The target is a retroviral aspartyl protease from a bacterial source; the chain used here may be only one domain of it.

Target: MRDAQRFSFTEGFDAFGVPDALPQMPLNLIYLGSELEVLALLDTGASVNVLPYNVGLQLGAVWEEQTTSVTLAGNLASVEARGLLVSAQIGNFDPVRLVFAWSQSDEAPLLLGRMNFFLEFDVCFYRSQLIFEVRPKLQNGL

Starting binder, a nanobody numbered sequentially along its chain: QVQLVETGGGLVQPGGSLRLSCTASGFTFEYFPMTWYRQAPGKQRELVAVIRTVGDTTNYTDSVRGRFTISRDNTKNMVYLQMNSLKPEDTAVYYCNVQYIPSWGQGTQVTVSS

The structures and binding effects described here are all computed; none has been measured.

The first design joins two substitutions, T53F/P102L. T53 sits in the binder's second binding loop (CDR2) and only grazes target D106. P102, in the third loop (CDR3), lies against target E37, V38 and L39. T53F/P102L within the binding region has a neutral influence on predicted binding, so the starting sequence remains the baseline. In the model, F53 rests on D106 and E107, while L102 reaches P26, E37 and V38 and forms a backbone-to-backbone hydrogen bond with E37. Elsewhere, T28 loses its side-chain hydrogen bond to Q58. Gains and losses may offset each other, but the pair can't show what either substitution does alone.

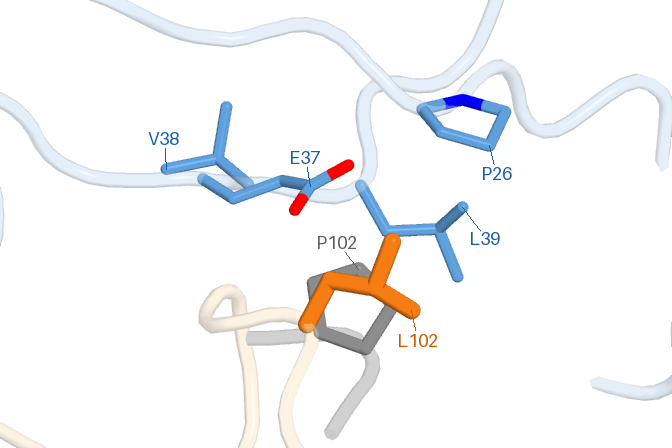
Close-up of P102L, with the old side chain in gray, the new one in orange and target residues P26, E37, V38 and L39 in blue. Only one of the repeated predictions is pictured each time, with dashes for its possible hydrogen bonds; a bond that most other predictions lack is treated as absent in the text.

Next comes Y31W/P102V, again on the starting sequence. Y31, in the first binding loop (CDR1), touches target L57 and Q58, and its backbone hydrogen-bonds to N54. P102 is as before. For mutant Y31W/P102V, predicted target binding is enhanced, and both substitutions enter the baseline. W31 keeps the N54 bond and the L57 contact but leaves Q58. V102 covers P26, E37, V38 and L39 and gains a backbone-to-backbone bond with E37. An apolar side chain probably suits P26, V38 and L39, though the gain belongs to the pair.

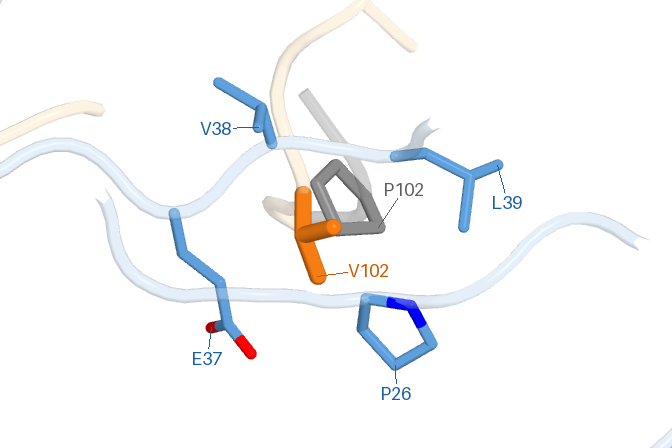
Close-up of P102V, with target residues P26, E37, V38 and L39.

T53F is now tried alone. In this baseline T53 makes only slight contact with target E107. The substitution is predicted to weaken binding to the target, and the baseline stands. F53 settles against D106, and Y37 of the binder loses a side-chain hydrogen bond to the backbone of E11. Phenylalanine is large and apolar, which is probably a poor match for an acidic neighbor such as D106.

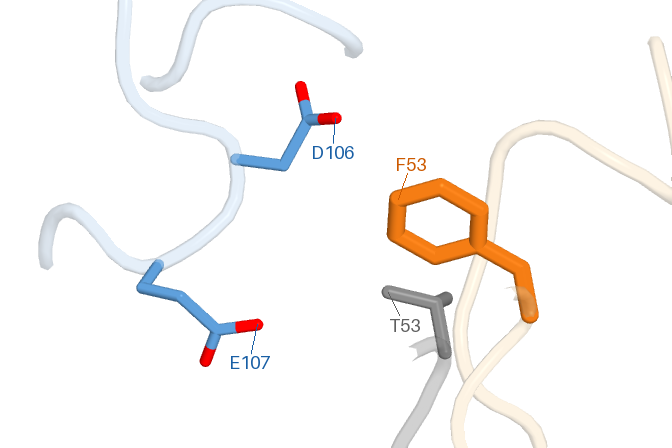
Close-up of T53F, with target residues D106 and E107.

Y100W/I101T changes two neighbors in CDR3. Y100 is heavily engaged: it lies against target P52, V55 and L110, its backbone bonds with that of L39, and its side chain hydrogen-bonds to the backbone of D106 and A108. I101 rests on L36. Set against the baseline, Y100W/I101T underperforms it by a wide margin in the predictions, and neither change is kept. The model gives no reliable placement for W100 or T101, so there are no new contacts to interpret. Tryptophan is bulkier than tyrosine and threonine is more polar than isoleucine; either change could disturb the loop, and this design can't separate them.

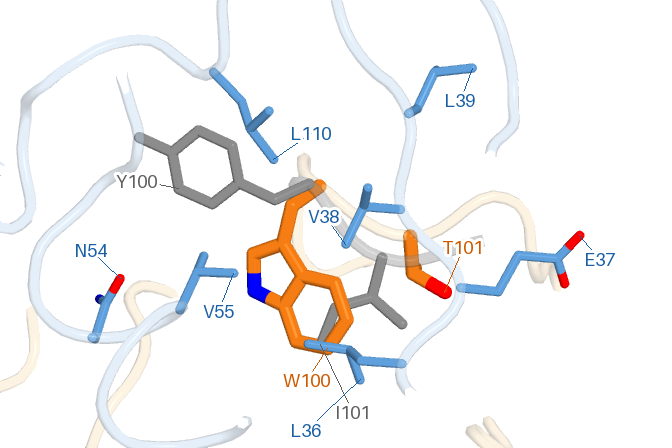
Close-up of Y100W/I101T, with target residues L36, E37, V38, L39, N54, V55 and L110.

V50S moves to CDR2, where V50 sits against target F13. By prediction, variant V50S is affinity-enhancing, and S50 joins the baseline. Yet S50 still touches F13, and the binder's N59 loses a side-chain hydrogen bond to the backbone of G17. The listed contacts therefore don't explain the gain. Serine is smaller and more polar than valine, and whatever benefit that brings is not visible at the interface.

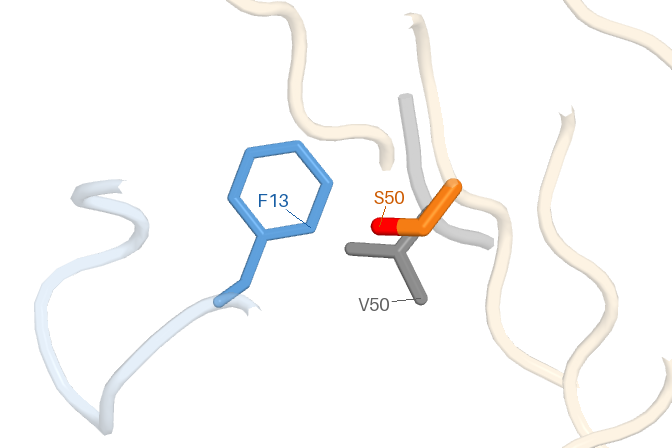
Close-up of V50S, with target residue F13.

T53F/V102L follows. T53 has no steady contact with the target in this baseline, while V102 covers P26, E37, V38 and L39 and holds its backbone bond with E37. Within the binding region, T53F/V102L disfavors binding in the predictions, and the baseline is unchanged. F53 leans on D106. L102 keeps the E37 bond along with P26, E37 and V38, but no longer reaches L39. The lost L39 contact and the apolar ring beside D106 are both plausible causes, and the pair leaves them tangled.

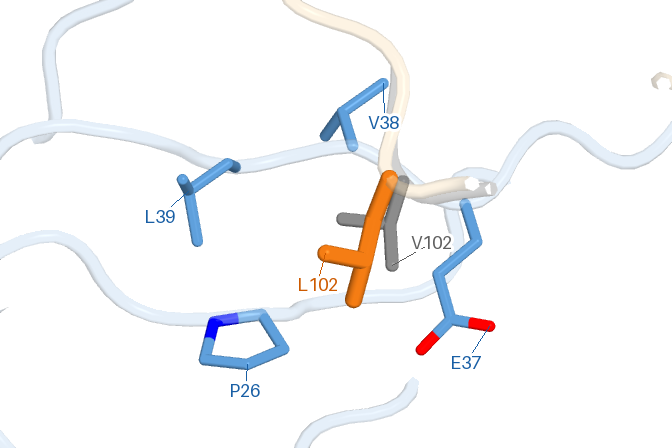
Close-up of V102L, with target residues P26, E37, V38 and L39.

F32S/T53F pairs CDR1 with CDR2. F32 lies across target N54, V55 and Q58; T53 still has no steady partner. For mutant F32S/T53F, predicted target binding is greatly diminished, and the baseline stays put. Neither new side chain is placed with confidence, so the contacts can't explain the fall. Replacing a large aromatic residue with a small polar one in CDR1 while doing the reverse in CDR2 may unsettle the fit, but neither change can be blamed separately here.

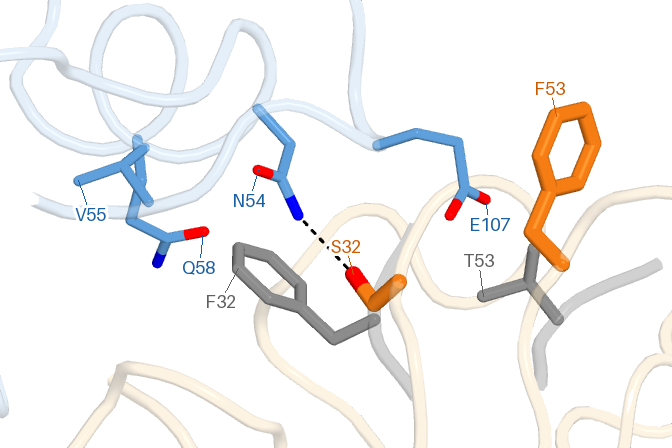
Close-up of F32S/T53F, with target residues N54, V55, Q58 and E107.

T53F is then tested by itself on the baseline that carries S50. T53 again starts without a steady target contact. The substitution is predicted to weaken binding, and T53 is retained. F53 now rests on both D106 and E107, so the new side chain does find the target. More contact doesn't mean better contact: an apolar ring offers little to two acidic side chains, which is the likely reason.

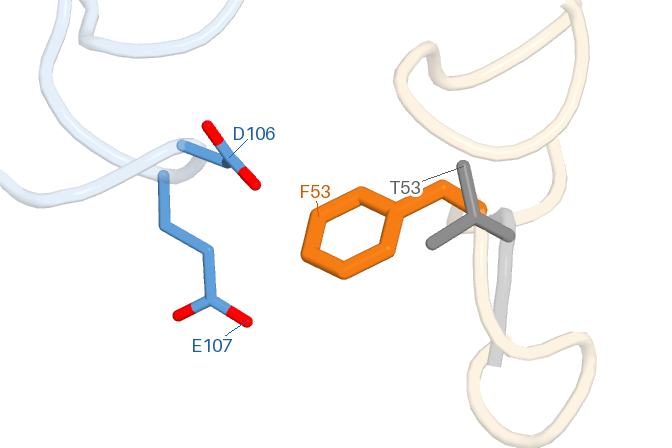
Close-up of T53F, with target residues D106 and E107.

F32S is also examined alone. F32 starts against target N54, V55 and Q58. Set beside the baseline, F32S matches it in the predictions, so F32 stays for now. S32 gives up V55 and Q58 but gains a side-chain hydrogen bond to N54. Around it, T28 moves onto L57, W31 onto Y53, and the backbone of T53 bonds to D106, while backbone bonds from T28 to Q58 and from W31 to N54 disappear, as does the Y37 bond to E11. The small polar serine probably suits N54 well enough to offset the lost aromatic surface.

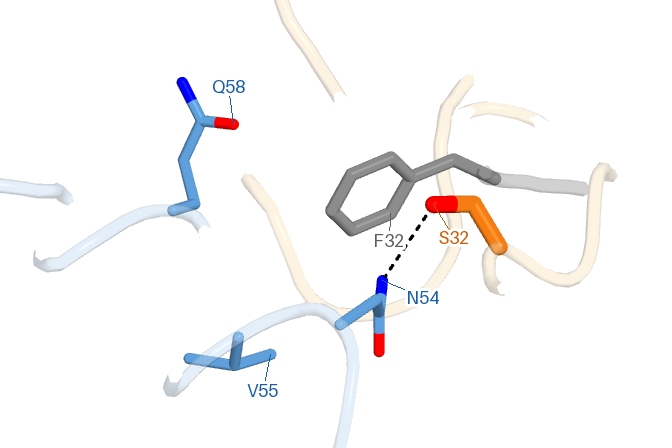
Close-up of F32S, with target residues N54, V55 and Q58.

T28I/V102L combines CDR1 and CDR3. T28 contributes a backbone hydrogen bond to target Q58, and V102 has the contacts already described. Variant T28I/V102L is predicted to be affinity-lowering, and neither substitution is carried forward. I28 keeps the backbone bond to Q58. L102 keeps its bond with E37 and its contacts with P26, E37 and V38, but loses L39. That lost contact is a reasonable suspect, though swapping polar threonine for apolar isoleucine could matter too.

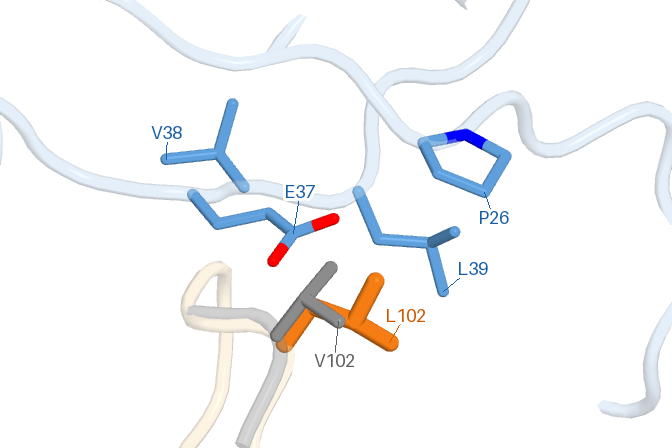
Close-up of V102L, with target residues P26, E37, V38 and L39.

F32S/V102L puts two substitutions already seen into one design. F32 touches N54, V55 and Q58; V102 covers P26, E37, V38 and L39. Within the binding region, F32S/V102L favors predicted binding to the target, and both S32 and L102 enter the baseline. S32 rests on N54. L102 holds all four of valine's target contacts, L39 included, as well as the E37 backbone bond. T28 again shifts to L57 and W31 to Y53, while R52 adds contact with E107. The retained L39 contact may help leucine here, but the gain belongs to the combination, since F32S alone changed little.

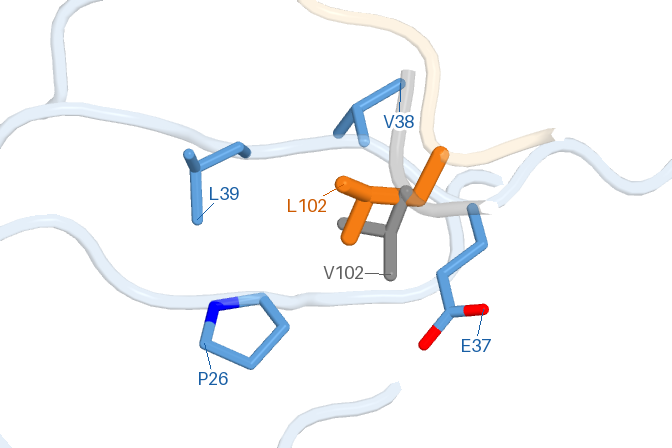
Close-up of V102L, with target residues P26, E37, V38 and L39.

F27M/S32G stays in CDR1. F27 lightly brushes target Q58, and S32 rests on N54. For mutant F27M/S32G, predicted target binding is diminished, and the baseline remains. M27 brushes Q58 much as F27 did, while G32 hardly meets N54. T28 loses L57, W31 loses Y53, and T53 loses its side-chain bond to D106, although the backbones of T53 and V54 gain bonds to E107. Glycine has no side chain with which to hold N54, a likely part of the cause, but F27M is not excluded.

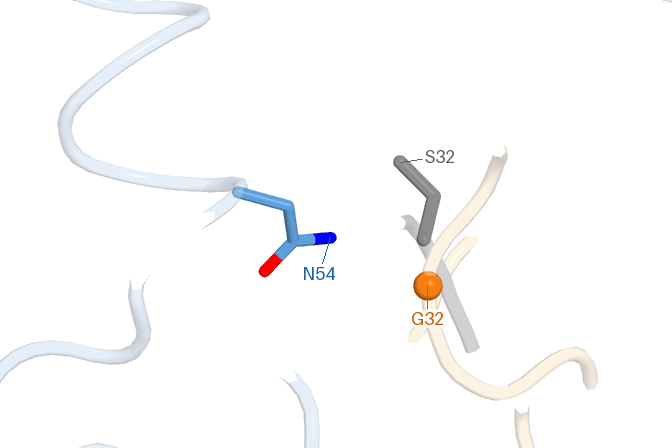
Close-up of S32G, with target residue N54.

T53F returns on the new baseline, where T53 is better engaged: it lies against D106 and hydrogen-bonds to it through both backbone and side chain. The substitution is predicted to weaken binding strongly, so T53 stays. F53 still lies against D106 but makes neither hydrogen bond, and Y100 loses its contact with V55. Phenylalanine's side chain can't replace threonine's polar interaction with an acidic residue, which probably accounts for much of the loss.

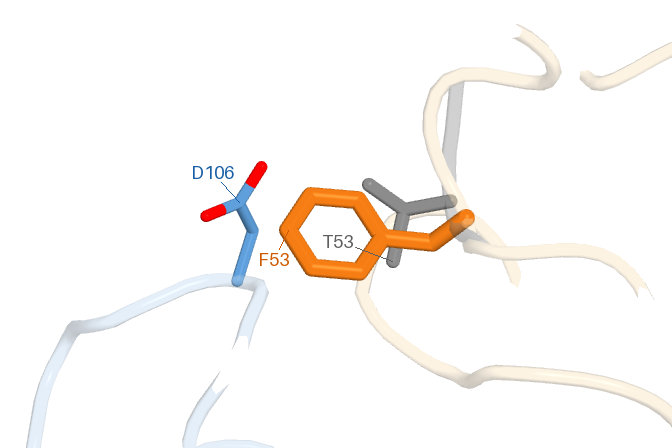
Close-up of T53F, with target residue D106.

V98D introduces a negative charge at the start of CDR3, where V98 makes only a glancing contact with target N54. Set against the baseline, V98D underperforms it by a large margin in the predictions, and V98 is kept. D98 does gain a side-chain hydrogen bond to N54, while the backbone bond from G26 to Q58 is lost. One new bond evidently doesn't compensate; a charged group replacing an apolar one is the probable problem.

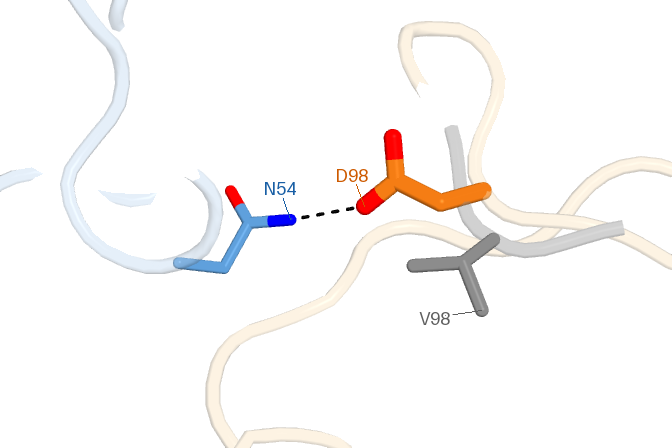
Close-up of V98D, with target residue N54.

Y100V isolates position 100. Y100 now lies against target P52, V55, P109 and L110, and its backbone bonds with that of L39. Variant Y100V is predicted to be strongly affinity-lowering, and tyrosine is retained. V100 keeps the backbone bond but touches only L110. Valine is much smaller and has no aromatic ring, so the loss of contact with P52, V55 and P109 is the likely reason.

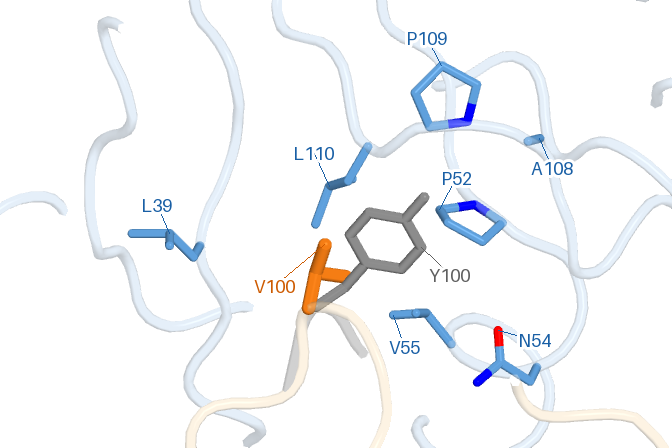
Close-up of Y100V, with target residues L39, P52, N54, V55, A108, P109 and L110.

N59T changes the far end of CDR2, where N59 rests on target F13 and G17. Within the binding region, N59T strongly disfavors binding in the predictions, and N59 stays. T59 makes only faint contact with the same two residues, and Y100 also loses V55. Both side chains are polar, so threonine's smaller size and weaker contact are the more likely explanation.

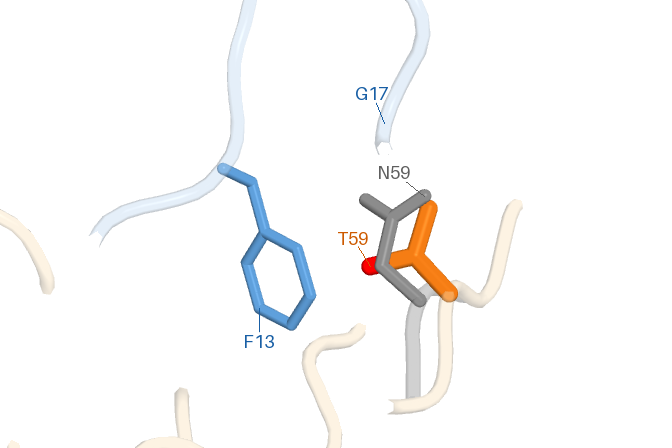
Close-up of N59T, with target residues F13 and G17.

Q99M sits in CDR3 beside Y100. Q99 makes only marginal contact with target N54. For mutant Q99M, predicted target binding is enhanced, and M99 enters the baseline. M99 meets N54 just as lightly, and no other contact changes. The interface therefore doesn't explain the improvement. Methionine is less polar than glutamine, but how that helps remains open.

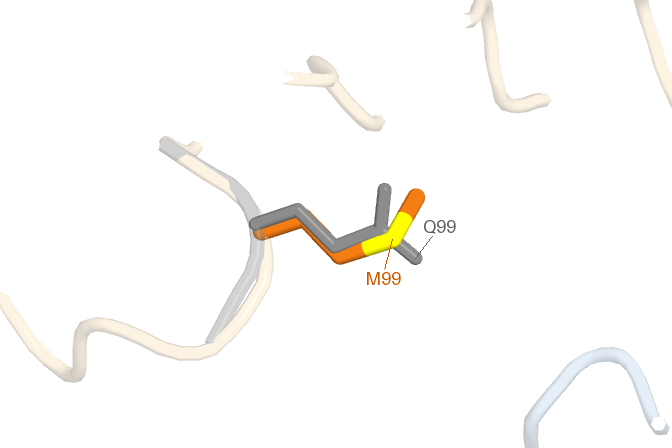
Close-up of Q99M, with no target residue close enough to be drawn.

This last baseline is the best design overall, and it is predicted to bind far better than the starting sequence. It carries Y31W, F32S, V50S, Q99M and P102L.

Best design: QVQLVETGGGLVQPGGSLRLSCTASGFTFEWSPMTWYRQAPGKQRELVASIRTVGDTTNYTDSVRGRFTISRDNTKNMVYLQMNSLKPEDTAVYYCNVMYILSWGQGTQVTVSS

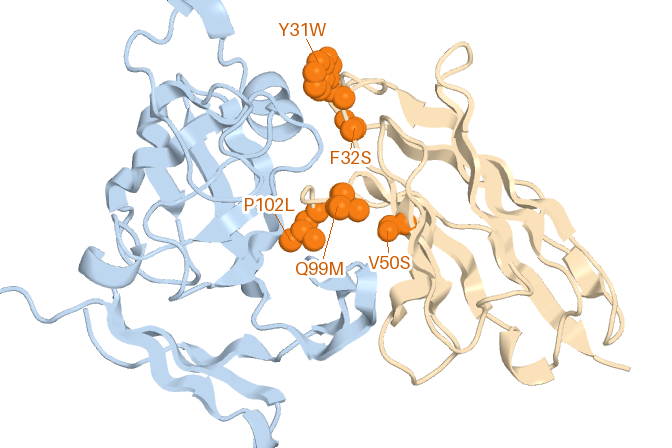
The whole final complex, with the target in pale blue, the binder in pale orange and the side chains that differ from the start shown as orange spheres.

For this target, the predictions favor a CDR3 built around Y100, whose aromatic side chain lies against P52, V55, P109 and L110; valine there is costly, and tryptophan has been tried only alongside I101T. Position 102 favors an apolar side chain against P26, V38 and L39, with its backbone bonded to E37. Valine and leucine both appear in improved designs, and the choice depends on the surrounding sequence.

In CDR2, the predictions favor a small polar residue at 53, beside D106; phenylalanine alone lowers predicted binding in every baseline where it is tested. N59 should keep its contact with F13 and G17, and serine suits position 50 for reasons the contacts leave unclear. R52, never varied, forms a salt bridge with E107, a sensible pairing of opposite charges.

In CDR1, serine at 32 works beside N54, most clearly together with L102, while glycine is doubtful. W31 arrived with another change, so its own value is uncertain. The site also presents the acidic residues E11, E37, D106 and E107, which makes added negative charge a risk. V98D fares badly, and the binder's own E46, never varied, sits near E11. Above all, new contact is not enough: F53 and D98 both gain some, yet predicted binding falls.